Substitutions in a minibinder directed at a DUF4440 domain-containing protein

The site on this DUF4440 domain-containing protein from Bursaphelenchus poses a problem of mixed chemistry. Its strands expose aliphatic and aromatic side chains among acidic and basic ones, so a binder must cover nonpolar surface without stranding charges away from water or a partner. All structures and binding outcomes here are computer predictions, not measurements.

Target sequence: MGFSTEEVEKLLQIVEKRQDHGFENKDLDEIASTYAENAVLIHKDNSVVRGNKAIADSFAAFFGVKFEVEKNAAYDINKGEYLMRKGRFRLPGKEWFNFMQLHEKQLNGEYLIIHDEFEFKQ

Starting binder sequence: MKKEELFDKYMEMLFRIAREVYKSMKKQGKEQGLTEEEIEREWEEFTRYFFKGGFDLFDVLYP

The 63-residue binder lays two helices, joined by a loop, across the site. Each variant is made from and compared with the parent, the best design up to that point. Substitutions always refer to the binder.

(1) The substitution p.Leu34Phe alters a loop residue that only grazes target Tyr75. Computed binding goes up. Phe34 rests against target Ala73, and binder Met25 and Gln32 gain contacts nearby. The larger ring probably reaches surface that leucine leaves uncovered. This variant becomes the parent.

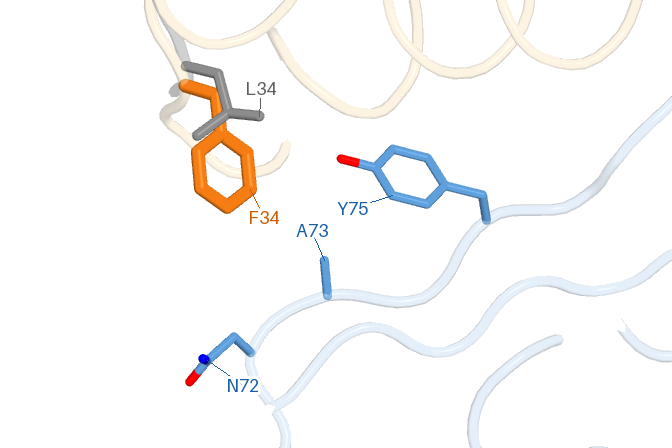
The p.Leu34Phe substitution near target Asn72, Ala73 and Tyr75, with the old side chain in gray, the new one in orange and target residues in blue. Each close-up shows one of several predicted models, with close polar atoms joined by dashes; a bond that most other predictions lack is treated as absent in the text.

(2) This variant combines p.Glu20Lys, p.Tyr49Phe, p.Lys52Leu and p.Asp56Val. In the parent, Glu20 meets target Asn78, Tyr49 meets target Ile42, Lys44 and Glu117, Lys52 meets target Ile42, and Asp56 lies against target Val48 while pairing with target Arg50. Predicted affinity is much lower, and the parent is kept. Lys20 forms a salt bridge to target Glu81 as binder Arg16 loses its own. Phe49 retains the tyrosine's contacts, and Leu52 touches target Val48. Val56 cannot pair with target Arg50, a plausible cost, although no substitution can be blamed individually.

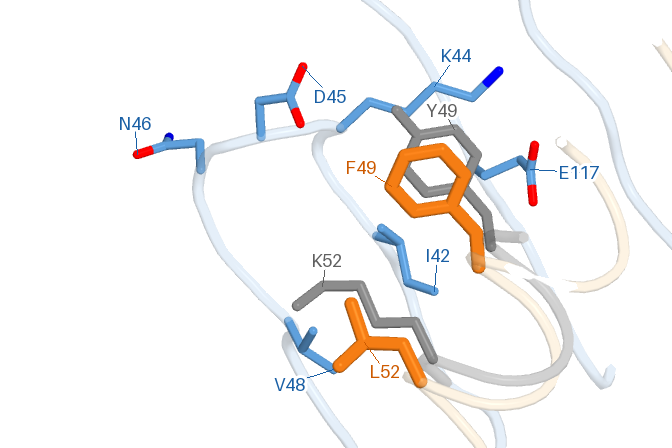
The p.Tyr49Phe and p.Lys52Leu substitutions among target Ile42, Lys44, Val48 and Glu117.

(3) With p.Phe34Asn, a small amide replaces the loop ring that contacts target Ala73. The change is predicted to impair binding severely and is discarded. Asn34 finds no lasting partner, and binder Gln28 loses its hydrogen bond to the backbone of target Asp76. Together with the leucine comparison, this suggests that the position rewards nonpolar bulk.

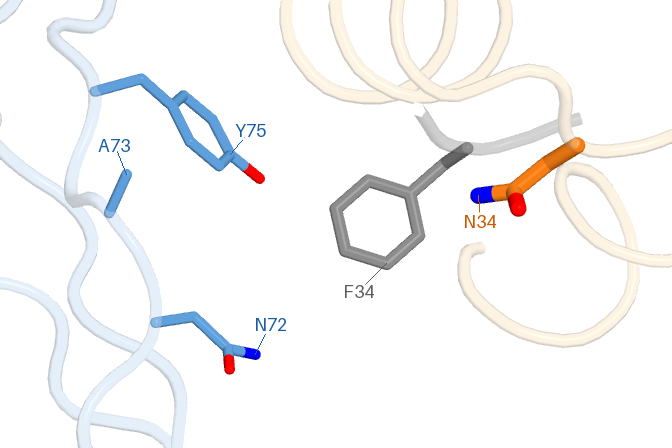
The p.Phe34Asn substitution beside target Asn72, Ala73 and Tyr75.

(4) Here p.Glu20Ile, p.Phe50Val, p.Gly53Asp and p.Asp56Asn are made together. Glu20 adjoins target Asn78, Phe50 covers target Leu102 and His115, Gly53 skims target Val40 and Ile42, and Asp56 pairs with target Arg50. Computed binding falls sharply, so the parent stands. The variant cannot be placed reliably on the target. Losing a ring, losing an ion pair and putting a carboxylate beside nonpolar residues could each contribute.

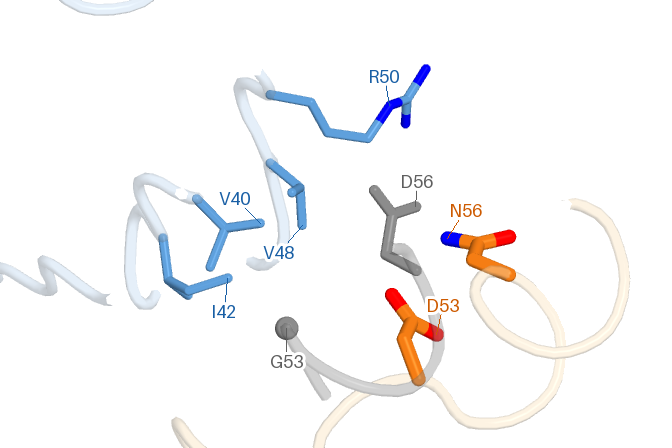
The p.Gly53Asp and p.Asp56Asn substitutions, overlaid on the parent's pose, near target Val40, Ile42, Val48 and Arg50.

(5) In the second helix, p.Leu57Met changes a residue that leans on target Val40. The substitution is predicted to be neutral and is not retained. Met57 also reaches target Asn38 and Arg50, but the wider reach brings no evident advantage. Either nonpolar side chain seems adequate.

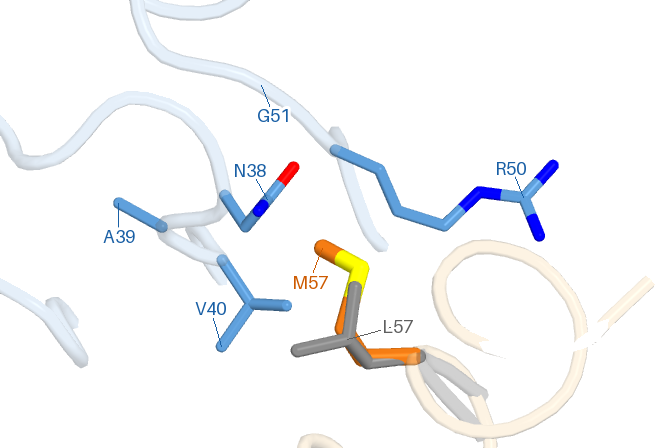
The p.Leu57Met substitution near target Asn38, Val40 and Arg50.

(6) In the first helix, p.Arg16Ile replaces the salt-bridge partner of target Glu81. Predicted affinity is essentially unchanged, and Arg16 stays. Ile16 makes no persistent contact, so the ion pair appears dispensable, perhaps because water competes well for both charges.

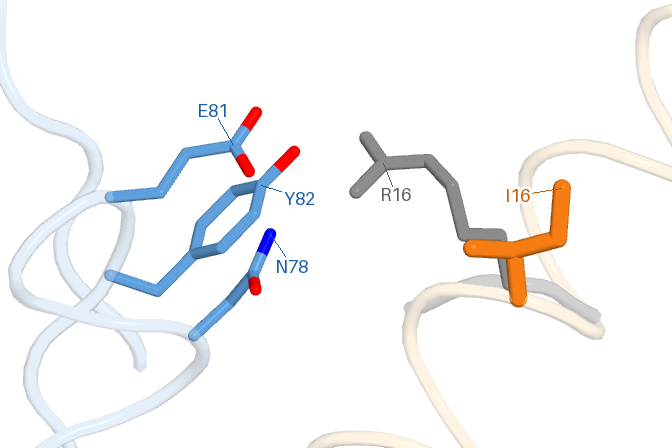
The p.Arg16Ile substitution near target Asn78, Glu81 and Tyr82.

(7) The substitution p.Glu45Leu affects a carboxylate that pairs with target Lys44 but also lies close to target Glu119. Computed binding stays about level, leaving the parent in place. Leu45 only brushes target Glu117. Removing an attraction and a repulsion together may produce little net change.

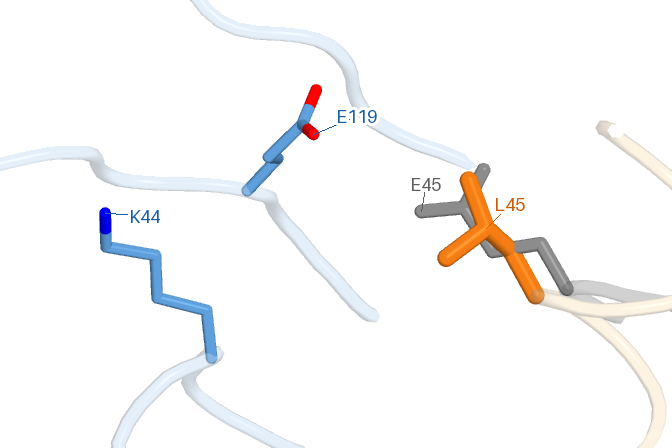
The p.Glu45Leu substitution beside target Lys44 and Glu119.

(8) Next, p.Lys52Leu is made alone, at a second-helix residue lying against target Ile42. It is predicted to improve binding and is carried forward. Leu52 makes only light contact with target Ile42 and Val48, so direct packing explains little. Leucine may suit these nonpolar neighbors better than a charged residue, or may favor the helix. The result suggests that the loss in variant 2 arose from the other substitutions or from their combination.

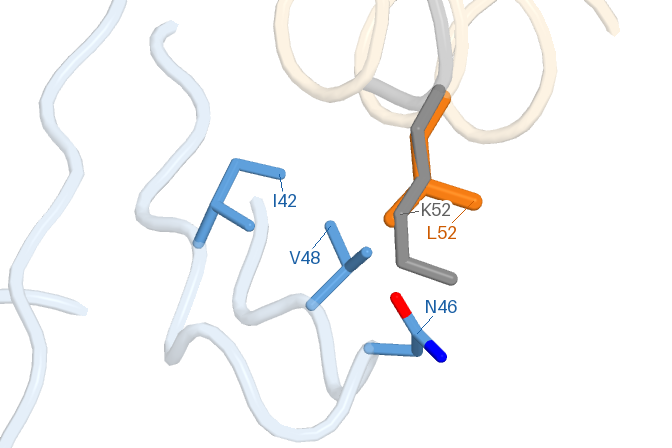
The p.Lys52Leu substitution near target Ile42, Asn46 and Val48.

(9) With p.Glu42Asp, an acidic side chain that touches target Lys86 is shortened by one methylene. Predicted affinity is higher. Asp42 forms a salt bridge with that lysine, binder Phe34 extends its contacts to target Asn72 and Lys86, and binder Phe46 reaches target His115. In this pose, the shorter chain probably positions the charge better and lets nearby rings settle. The variant becomes the parent.

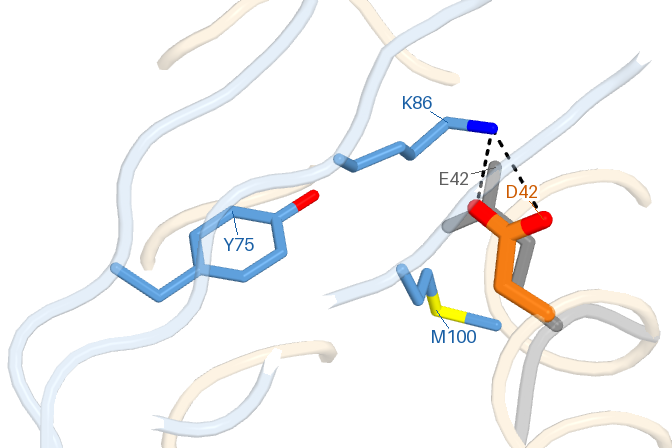
The p.Glu42Asp substitution among target Tyr75, Lys86 and Met100.

(10) The substitution p.Ile17Ser changes a first-helix residue that sits against target Tyr82. It is predicted to be strongly deleterious and is dropped. Ser17 makes only glancing contacts, the binder moves on the target, and binder Val21 loses target Met84. The isoleucine probably anchors this helix through nonpolar packing that a small polar residue cannot supply.

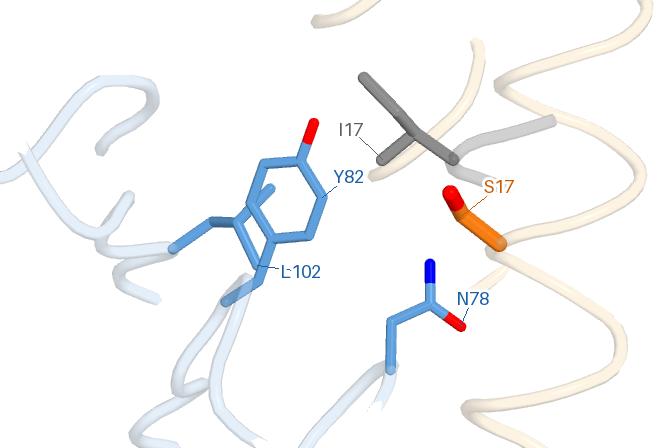
The p.Ile17Ser substitution near target Asn78, Tyr82 and Leu102.

(11) This variant carries p.Val21Met, p.Phe34Met, p.Glu45Thr and p.Phe46Met. Val21 contacts target Ile77 and Met84, Phe34 contacts target Asn72, Ala73 and Lys86, Glu45 pairs with target Lys44, and Phe46 covers target Met84, Met100 and His115. Computed binding goes down steeply, and the parent is kept. No dependable bound arrangement emerges. Flexible methionines may substitute poorly for rigid rings and a compact valine, so shape could matter as well as hydrophobicity, but the individual effects are unresolved.

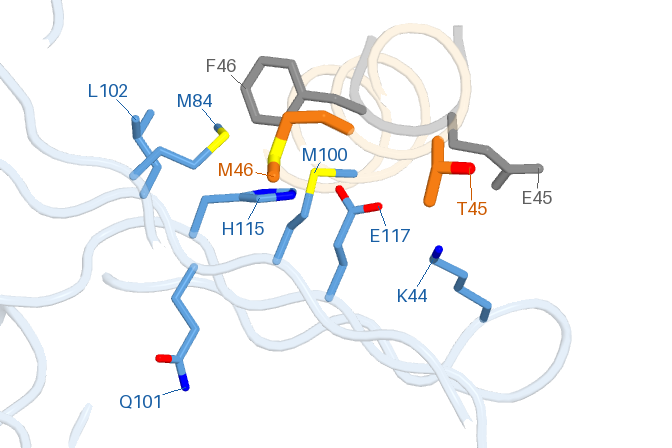
The p.Phe46Met and p.Glu45Thr substitutions, overlaid on the parent's pose, near target Lys44, Met84, Met100 and His115.

(12) Near the binder's C-terminus, p.Asp59Phe replaces a residue with no regular target partner. Predicted affinity hardly moves, and the substitution is not adopted. Phe59 likewise stays clear of the target, so the ring apparently has no surface to cover.

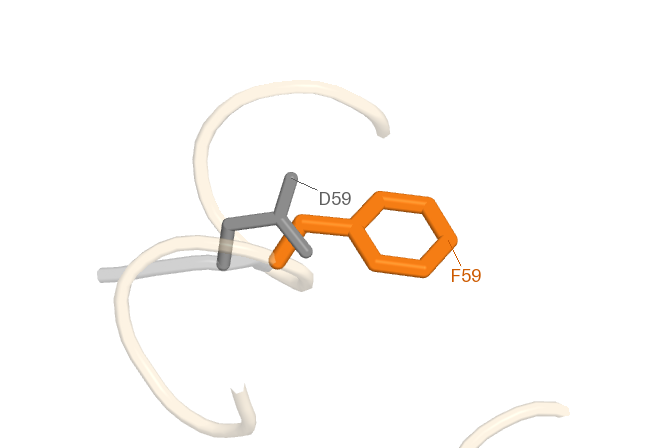
The p.Asp59Phe substitution, with no target residue close enough to be drawn.

(13) The substitutions p.Glu20Leu, p.Glu44Gln, p.Phe55Leu and p.Val60Ala are introduced together. Glu20 touches target Asn78 and Val60 touches target Arg50, while Glu44 and Phe55 make no consistent target contact. The combination is predicted to be beneficial, and all four enter the parent. Leu20 and Ala60 keep the same partners, and Gln44 and Leu55 remain off the interface, so the contacts do not explain the gain. Removing negative charge near target Glu81 is one possibility, but no variant isolates it, and other replacements of Glu20 were present in variants 2 and 4.

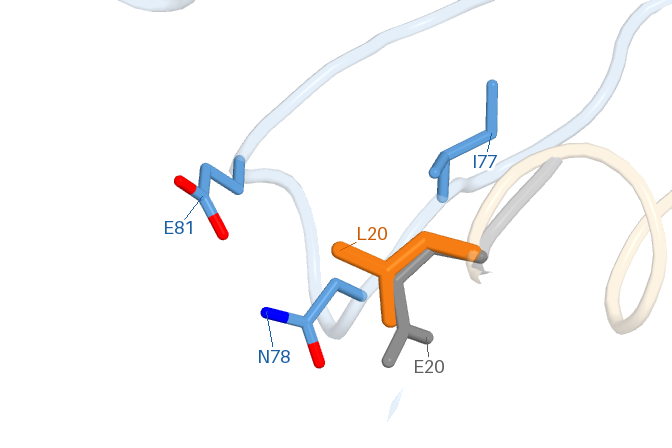
The p.Glu20Leu substitution beside target Ile77, Asn78 and Glu81.

(14) With p.Gln32His, an imidazole replaces an amide that hydrogen-bonds to target Thr5 and the backbone of target Ala74 while touching target Tyr75. Computed binding is much the same, and Gln32 is retained. His32 preserves the backbone hydrogen bond and lies against target Thr5, Ala73 and Tyr75, which probably makes it a comparable substitute.

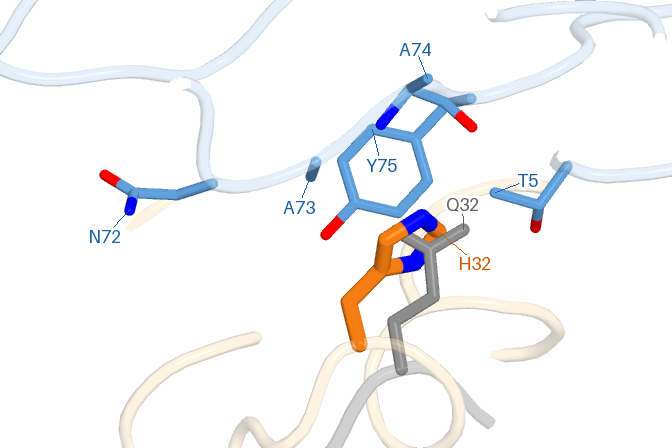
The p.Gln32His substitution among target Thr5, Ala73, Ala74 and Tyr75.

(15) This variant combines p.Gln32Ser, p.Asp42Glu, p.Phe46Leu and p.Tyr49Asn. Gln32 bonds to target Thr5 and Ala74, and Asp42 pairs with target Lys86. Phe46 spans target Met84, Met100, Leu102 and His115, while Tyr49 lies on target Ile42 and Lys44 and hydrogen-bonds to target Asp45. Predicted affinity is far lower, and the parent stands. The binder sits differently, with Ser32 disengaged, Leu46 keeping only target Met84, and Asn49 hydrogen-bonding to target Lys44. Glu42 still pairs with target Lys86, so lost aromatic packing is a likelier cause than charge, though the substitutions cannot be separated.

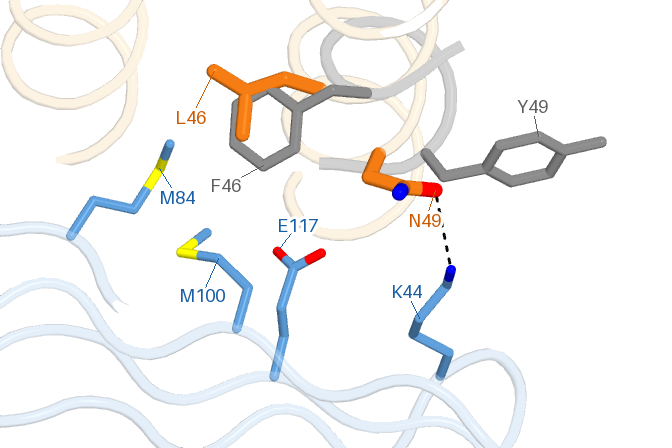
The p.Tyr49Asn and p.Phe46Leu substitutions, with the parent overlaid on the new pose, near target Lys44, Met84, Met100 and Glu117.

(16) The substitution p.Gly53Arg adds a long, basic side chain where the second helix passes lightly over target Val40 and Ile42. It is predicted to impair binding and is not kept. Arg53 contacts target Ile42 but gains no salt bridge, and distant contacts rearrange, with binder Phe34 losing target Lys86. This close, nonpolar approach may leave little room for bulk or charge, a reading also compatible with Asp53 in variant 4.

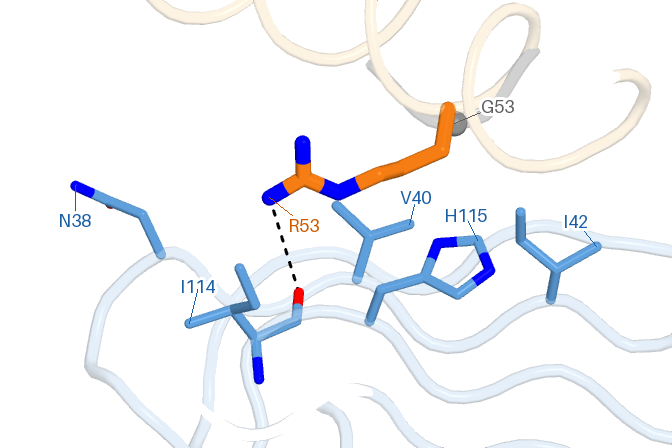
The p.Gly53Arg substitution near target Asn38, Val40, Ile42 and His115.

The best design overall is variant 13, which carries p.Glu20Leu, p.Leu34Phe, p.Glu42Asp, p.Glu44Gln, p.Lys52Leu, p.Phe55Leu and p.Val60Ala. Its predicted affinity is far higher than that of the starting binder, and its interface is modelled with confidence.

Final binder sequence: MKKEELFDKYMEMLFRIARLVYKSMKKQGKEQGFTEEEIERDWQEFTRYFFLGGLDLFDALYP

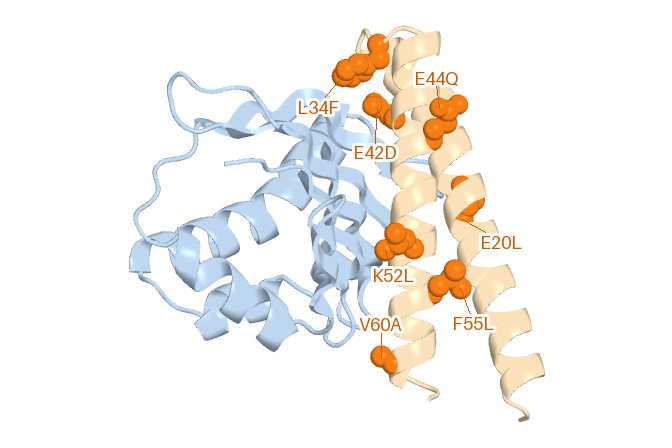
The final complex, with the target in pale blue, the binder in pale orange and side chains that differ from the start as orange spheres.

Against this target, the predictions favor nonpolar packing supported by well-placed polar groups. Single substitutions argue for isoleucine at binder position 17 against target Tyr82, an aromatic ring at 34 beside target Ala73, aspartate at 42 facing target Lys86, and leucine over lysine at 52. Binder Val21, Phe46, Tyr49 and Phe50 cover the surface formed by target Ile42, Ile77, Met84, Met100, Leu102 and His115, and binder Asp56 pairs with target Arg50. These appear worth preserving, although they are changed only in combinations. Binder Ser24, Gln28 and either glutamine or histidine at 32 supply hydrogen bonds to the target's backbone.

The salt bridges from binder positions 16 and 45 each appear optional, and position 57 accepts leucine or methionine. The predictions give no reward for a ring at position 59, away from the interface, and they disfavor small polar residues at 17 or 34, bulky charge in place of Gly53, and combined changes that strip aromatic rings from the contact face.